# Mutating a minibinder against a glutaredoxin family protein

The target is a glutaredoxin family protein from Nitrospirota.

Target sequence: MVLRRKRVVRVTFYLKEGCWICDATQEMINGLMVKYDLKVTKVHIDSSDELYEMYRFDIPVLEFRDGSTLHGHIRKKDLLKKFEENKE

Starting binder sequence: SLGMIFNGMKKIVAKTVEKLEKLNKEEQKAEIVKVAKEIYEKFGLPPEDAGDLLFAVGKELVKEFPEKSQLINLFLHYADEYLNMVAEAEANQ

In silico complex, binder last:
């Protein structure tokens, strides 16, 4: 029996309802929770005009603790690299 | 040349996105997987290189057609999924 702690990664996920690529991105993230303890904070960009104007063409946006982001078409390999760079 | 392949991929993706606008979610995924296979077979690139080039194509298309960004990125998402599957199959064989 091997006792291991998953590495924690904190992610802010900017999205909106009806965004199919956001849904697909969420499915990919969910599949990676077996390897990482992902602390995901969702920000719905419809909640303010400012957020909507800032992000409406860029969603899904993932923002990491180091301030860097991935957006739009987020590839699994680039996501895994960000997780490794931001694990606690 | 990679420039000719880039432009060929860009035309195929743009045309497919126009078709996707008229399809439901299940039909969109099926069409994307079909077109991704056609792209892979047509251009003869290793799957990782095809994926990197499609990533660059997608960035250019989103700049040109930001209002279609969700469909462009949906295409690229499932195309990348297909190419990753191909890459894994080739590594195991």
């Amino acid at each position: 029996m091997v006792l291991r702690r998953k590495r924690v990664v904190r992610v802010t996920f900017y999205l909106k309802e009806g965004c199919w690529i956001c849904d697909a991105t969420q499915e990919m993230i969910n599949g990676l929770m077996v390897k990482y303890d992902l602390k995901v904070t969702k920000v719905h960009i419809d909640s303010s005009d400012e957020l909507y104007e800032m992000y409406r063409f860029d969603i899904p946006v993932l923002e990491f603790r180091d301030g860097s982001t991935l957006h739009g078409h987020i590839r699994k390999k680039d996501l895994l690299k960000k997780f490794e760079e931001n694990k606690e | 040349s990679l420039g000719m392949i880039f432009n060929g991929m860009k035309k195929i993706v743009a045309k497919t996105v126009e078709k996707l606008e008229k399809l439901n979610k299940e039909e969109q995924k099926a069409e994307i997987v079909k077109v991704a296979k056609e792209i892979y077979e047509k251009f003869g690139l290793p799957p990782e290189d095809a994926g990197d080039l499609l990533f660059a194509v997608g960035k250019e298309l989103v700049k040109e057609f930001p209002e279609k960004s969700q469909l462009i990125n949906l295409f690229l998402h499932y195309a990348d999924e297909y190419l990753n599957m191909v890459a894994e199959a080739e590594a195991n064989q």

All structures and outcomes here are computed predictions, and none has been tested by experiment.

1. Problem: Binder Asp80 rests against the target's His73 and Arg75. What follows from mutating aspartate 80 to threonine? Solution: Predicted affinity decreases sharply, and the starting design remains the incumbent, the best so far. The model cannot place the mutant with confidence, but losing a negative charge beside Arg75 is a plausible cause.

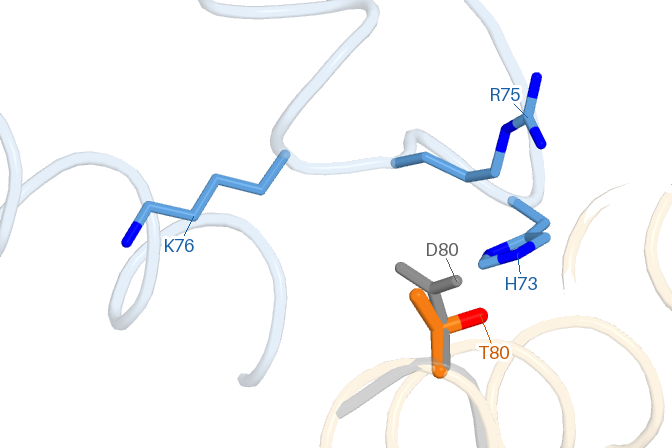
Aspartate 80 (gray) to threonine (orange), overlaid on the incumbent's pose, with target His73, Arg75 and Lys76 in blue. Here and below, any dashes link polar atoms that lie close in one sampled model; the text counts only contacts that most of the models share.

2. Problem: Binder Lys25 touches target Trp20, and binder His77 meets target Ile21, Ala24 and Met28. What if we change lysine 25 to isoleucine and histidine 77 to aspartate? Solution: The predicted loss is large. No reliable pose emerges. A charged aspartate may suit that nonpolar patch poorly, though either mutation could be responsible.

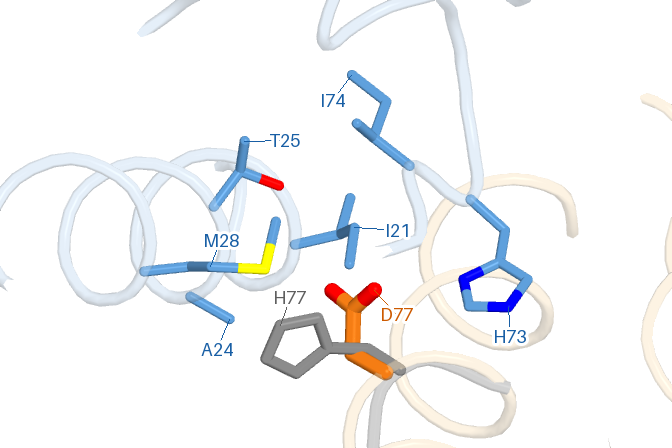
Histidine 77 to aspartate, overlaid on the incumbent's pose, near target Ile21, Ala24 and Met28.

3. Problem: Binder Glu48 forms a salt bridge with target Lys77, and binder Asp52 with both Arg75 and Lys77. How does a design with glutamate 48 to aspartate and aspartate 52 to tryptophan fare? Solution: It is less likely to bind, by the model. Neither new residue holds a steady contact, so the lost charge pairing probably explains the decline.

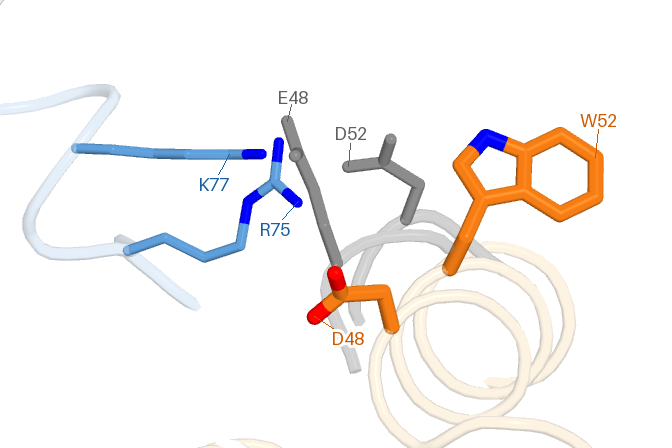
Glutamate 48 to aspartate and aspartate 52 to tryptophan, with target Arg75 and Lys77.

4. Problem: Binder Leu76 lies against target His73. Does changing leucine 76 to isoleucine matter? Solution: It is predicted to weaken binding. Ile76 still reaches His73, but neighboring contacts shift, and binder Asp80 loses target Arg75. A side chain that branches nearer the backbone may fit this part of helix 4 less well.

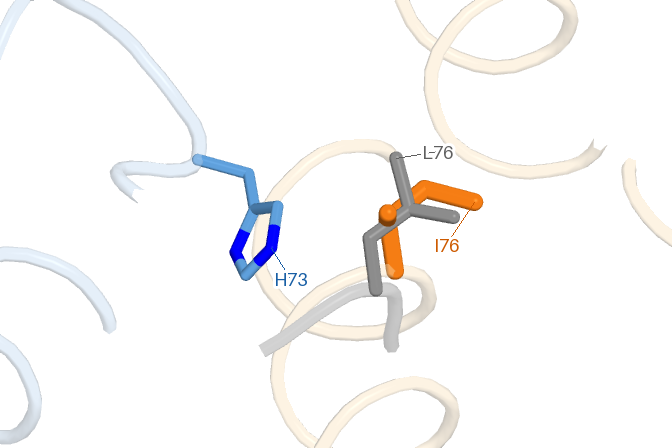
Leucine 76 to isoleucine, beside target His73.

5. Problem: Binder Phe55 contacts target His73 and Arg75, while binder Ser69 hydrogen bonds to the backbone of target Phe57. What do phenylalanine 55 to tryptophan and serine 69 to asparagine do together? Solution: Predicted affinity decreases. Trp55 keeps both partners, and Asn69 touches Phe57 without the hydrogen bond. The missing bond, the bulkier ring or both could account for it.

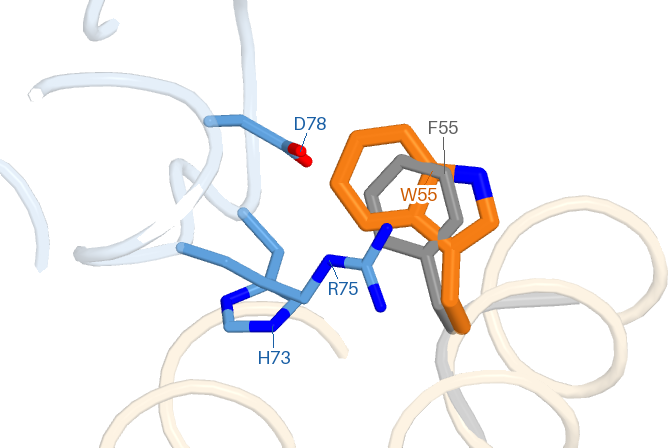
Phenylalanine 55 to tryptophan, with target His73, Arg75 and Asp78.

6. Problem: Binder Asn73 touches target Ile21, Gly72 and His73, and hydrogen bonds to that histidine's backbone. What comes of mutating asparagine 73 to tyrosine? Solution: Predicted affinity increases, and this design becomes the incumbent. Tyr73 keeps those neighbors, adds target Asp58 and bonds to the backbone of target Phe57 instead. Binder Gln70 also gains a hydrogen bond to the backbone of target Ile59, so a closer hold on this stretch may be the reason.

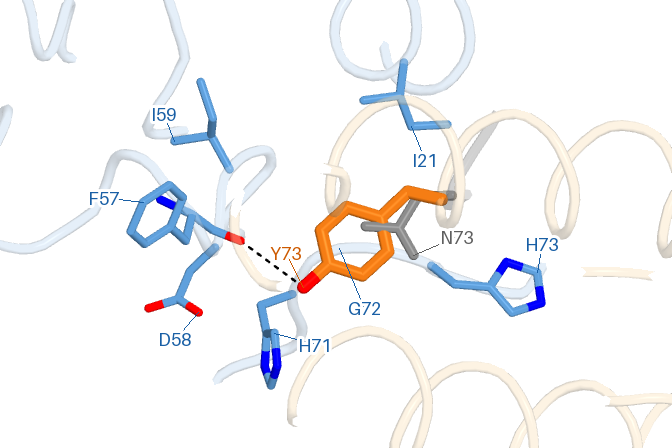
Asparagine 73 to tyrosine, among target Ile21, Phe57, Asp58, Gly72 and His73.

7. Problem: Binder Phe55, in helix 3, still leans on target His73 and Arg75. What is the effect of phenylalanine 55 to leucine? Solution: The result is a predicted loss. Leu55 retains only Arg75, and binder Tyr73 also loses target His73. A flat aromatic ring probably spans the histidine and arginine better than leucine can.

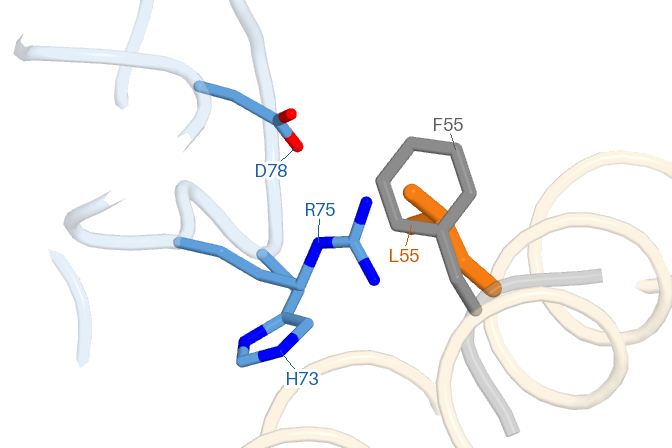
Phenylalanine 55 to leucine, with target His73, Arg75 and Asp78.

8. Problem: In the incumbent, binder His77 contacts target Ile21 and Ala24. How does histidine 77 to phenylalanine compare? Solution: By the model, this design is less likely to bind. Phe77 touches the same residues, while binder Tyr73 loses target Asp58. The contacts offer no clear explanation.

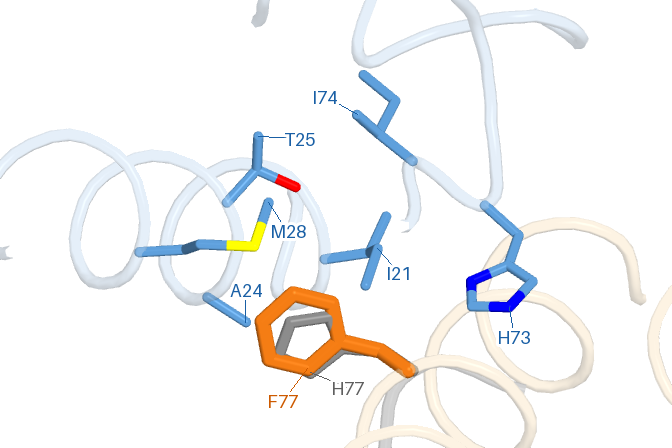
Histidine 77 to phenylalanine, near target Ile21, Ala24 and Met28.

9. Problem: Binder Asp52 pairs with target Arg75 and Lys77, and binder Leu76 touches target His73. What happens with aspartate 52 to tyrosine plus leucine 76 to threonine? Solution: The pair is predicted to weaken binding greatly. Tyr52 only grazes Arg75, Thr76 adds a hydrogen bond to His73, and binder Gln70 and Tyr73 lose their bonds to the target backbone. The vanished salt bridges are a likely cause, although threonine also branches near the backbone, like the isoleucine of design 4.

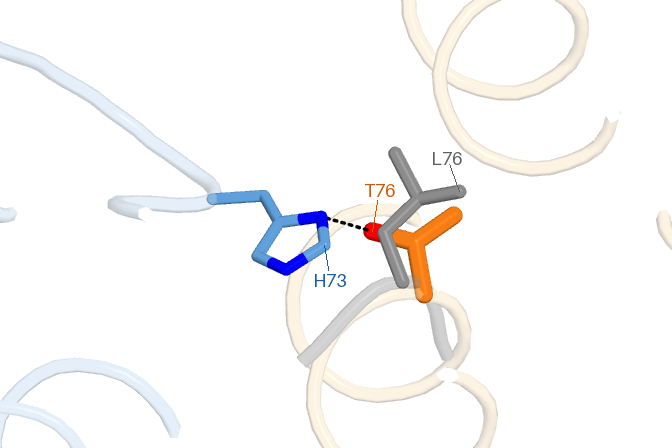
Leucine 76 to threonine, beside target His73.

10. Problem: Binder Ser69 hydrogen bonds to the backbone of target Phe57. What does serine 69 to tyrosine do? Solution: Predicted affinity decreases. Tyr69 bonds to the backbone of target Arg56 and touches target Ile59, but binder Gln70 and Tyr73 lose their backbone bonds, and binder Pro66 parts from Phe57. The large ring seems to disturb contacts that a small serine permits.

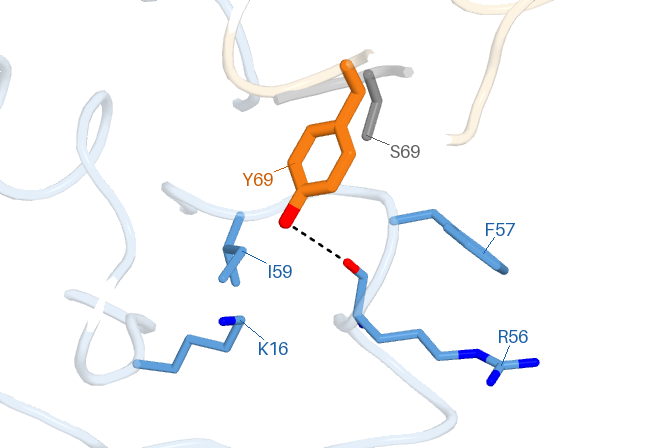
Serine 69 to tyrosine, with target Lys16, Arg56, Phe57 and Ile59.

11. Problem: The ring of binder Phe55 sits against target His73 and Arg75. What if we mutate phenylalanine 55 to tyrosine? Solution: Predicted affinity is about the same, and the incumbent keeps Phe55. Tyr55 has the same partners, suggesting that the six-membered ring matters and the hydroxyl adds little.

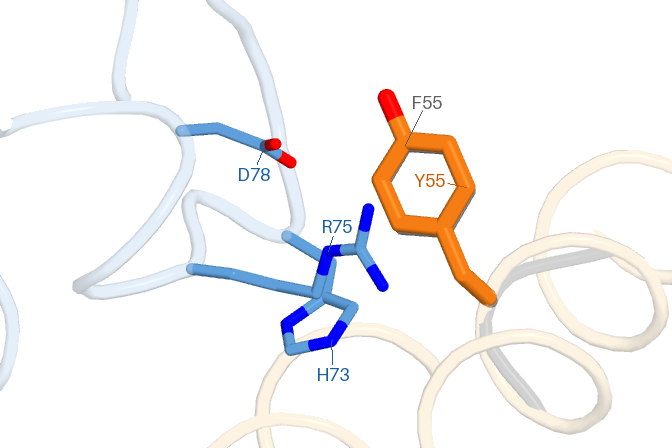
Phenylalanine 55 to tyrosine, with target His73, Arg75 and Asp78.

12. Problem: Binder Asp80 touches target His73 and Arg75. How does aspartate 80 to glutamate fare? Solution: It brings a predicted gain and joins Tyr73 in the new incumbent. Glu80 stays against target His73 and forms a salt bridge with Arg75. The extra methylene probably brings the acid within reach, and a role for charge also fits the loss with threonine.

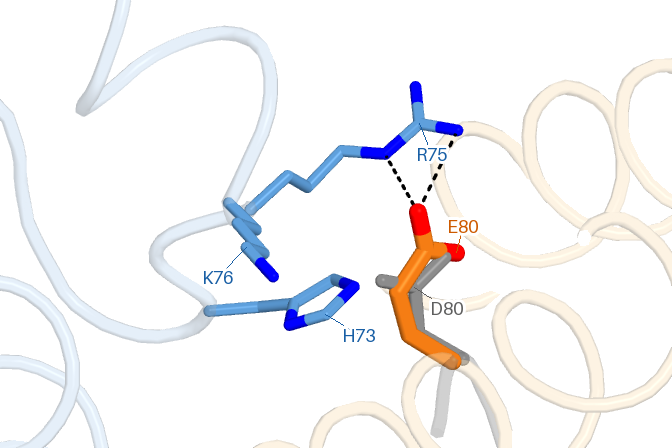
Aspartate 80 to glutamate, with target His73, Arg75 and Lys76.

13. Problem: Binder Lys25, in helix 2, lies on target Trp20 and now also forms a salt bridge with target Asp23. What follows from lysine 25 to glutamine? Solution: The design is far less likely to bind, by the model. Gln25 still touches Trp20 but, being neutral, cannot make the salt bridge. The positive charge therefore appears important here.

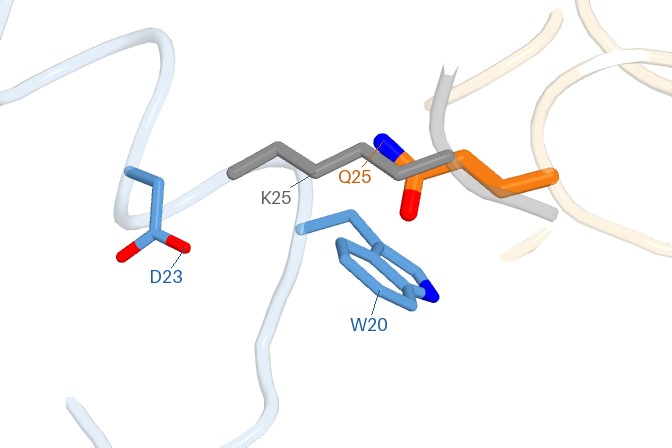
Lysine 25 to glutamine, with target Trp20 and Asp23.

14. Problem: Binder Tyr73 touches target Ile21, Asp58, Gly72 and His73 and bonds to the backbone of target Phe57, while binder Asn84 has no steady target partner. What do tyrosine 73 to asparagine and asparagine 84 to aspartate do together? Solution: They are predicted to strengthen binding, and both pass into the incumbent alongside Glu80. The restored Asn73 touches target Gly72 and His73 and regains its bond to the histidine's backbone. Binder Gln70 trades its bond to target Ile59 for contact with target Cys19 and Ile21. Asp84 makes no steady contact, though it might attract the target's positive charges from a distance. Neither mutation can be credited alone.

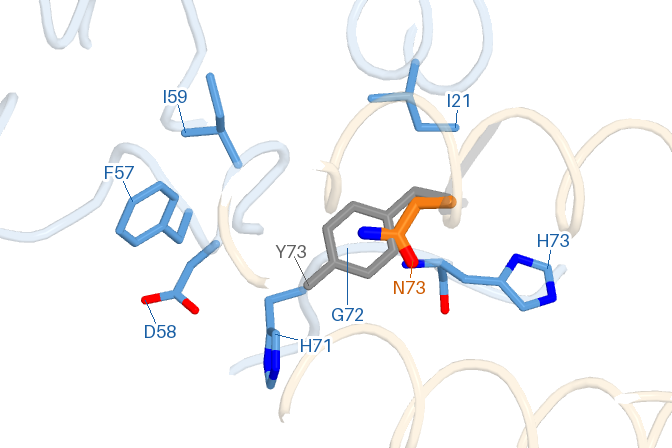
Tyrosine 73 to asparagine, among target Ile21, Phe57, Asp58, Gly72 and His73.

15. Problem: In a binder loop, Pro66 rests on target Phe57 and Glu67 just brushes it. What comes of proline 66 to alanine with glutamate 67 to aspartate? Solution: Predicted affinity decreases. The contacts are unchanged and do not explain it. Proline's rigidity may help shape the loop, but the mutations are not tested separately.

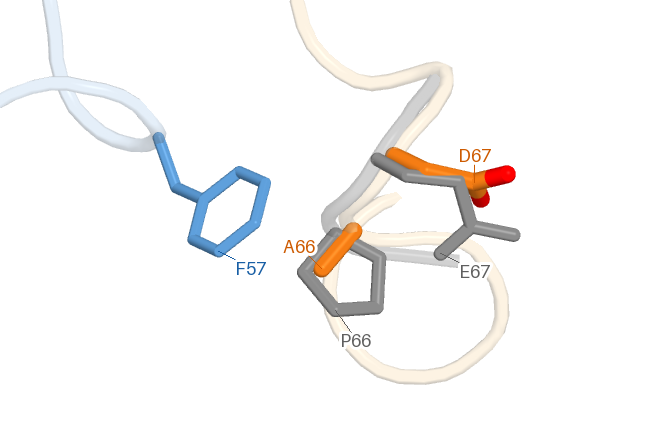
Proline 66 to alanine and glutamate 67 to aspartate, beside target Phe57.

16. Problem: Binder Gly51, in helix 3, makes only glancing contact with target Arg75. Does glycine 51 to alanine matter? Solution: Predicted binding holds about level, so the incumbent stays. Ala51 also hardly reaches Arg75, and its methyl group apparently adds little.

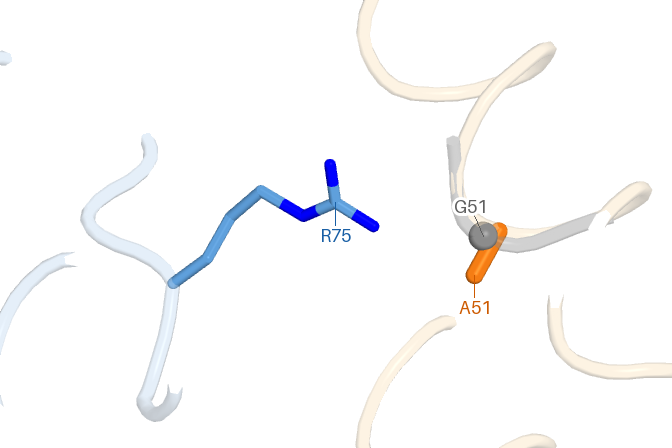
Glycine 51 to alanine, near target Arg75.

17. Problem: Binder Glu48 forms a salt bridge with target Lys77. What does glutamate 48 to aspartate do alone? Solution: There is no clear predicted change, and Glu48 is retained. The shorter Asp48 loses the bridge, which thus seems dispensable. This points to position 52 as the likelier source of the loss in design 3, although the incumbent has since changed.

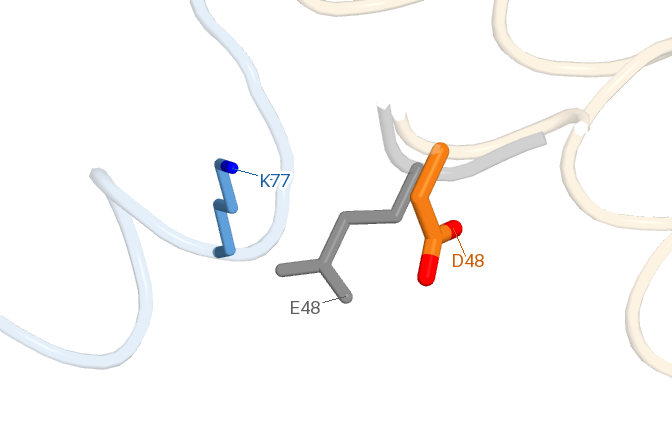
Glutamate 48 to aspartate, with target Lys77.

18. Problem: Binder Glu90, near the end of helix 4, has no steady contact with the target. What is the effect of glutamate 90 to leucine? Solution: Predicted affinity is essentially unchanged, and the incumbent stands. Leu90 finds no partner either, probably because it lies too far from the interface.

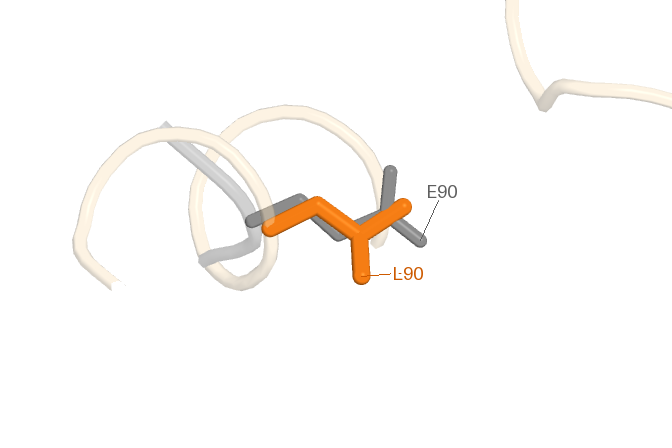
Glutamate 90 to leucine, with no target residue close enough to draw.

The best overall is design 14, which by the model is far more likely to bind than the start and has a confidently predicted interface. Its net mutations are aspartate 80 to glutamate and asparagine 84 to aspartate.

Final binder sequence: SLGMIFNGMKKIVAKTVEKLEKLNKEEQKAEIVKVAKEIYEKFGLPPEDAGDLLFAVGKELVKEFPEKSQLINLFLHYAEEYLDMVAEAEANQ

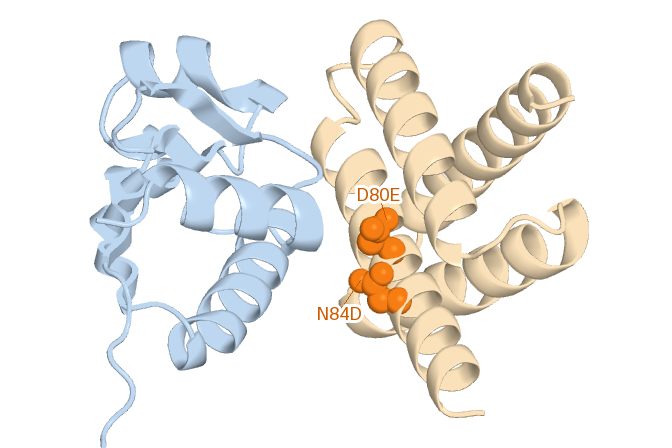
The final complex, with the target pale blue, the binder pale orange and the side chains that differ from the start as orange spheres.

The predictions favor a binder that matches this target's charges: aspartate at binder position 52 for target Arg75 and Lys77, glutamate at 80 for Arg75, and lysine at 25 for target Asp23 and the nearby Trp20. Around target His73, they favor phenylalanine or tyrosine at binder position 55 and leucine at 76. Binder His77 is preferred against target Ile21 and Ala24, next to a patch covered by binder Gln28, Gln70 and Leu74, which are never varied. Beside target Phe57, the model prefers a small hydrogen-bonding serine at binder position 69 and the original Pro66 and Glu67 loop. Binder position 73 can bond to the target backbone as either asparagine or tyrosine, with tyrosine ahead in the only direct comparison, while the contribution of Asp84 is unresolved.

Binder positions 48, 51 and 90 tolerate the mutations tried. The predictions argue against removing the charges at 25, 52 or 80, losing the aromatic ring at 55, enlarging 69, or branching near the backbone at 76.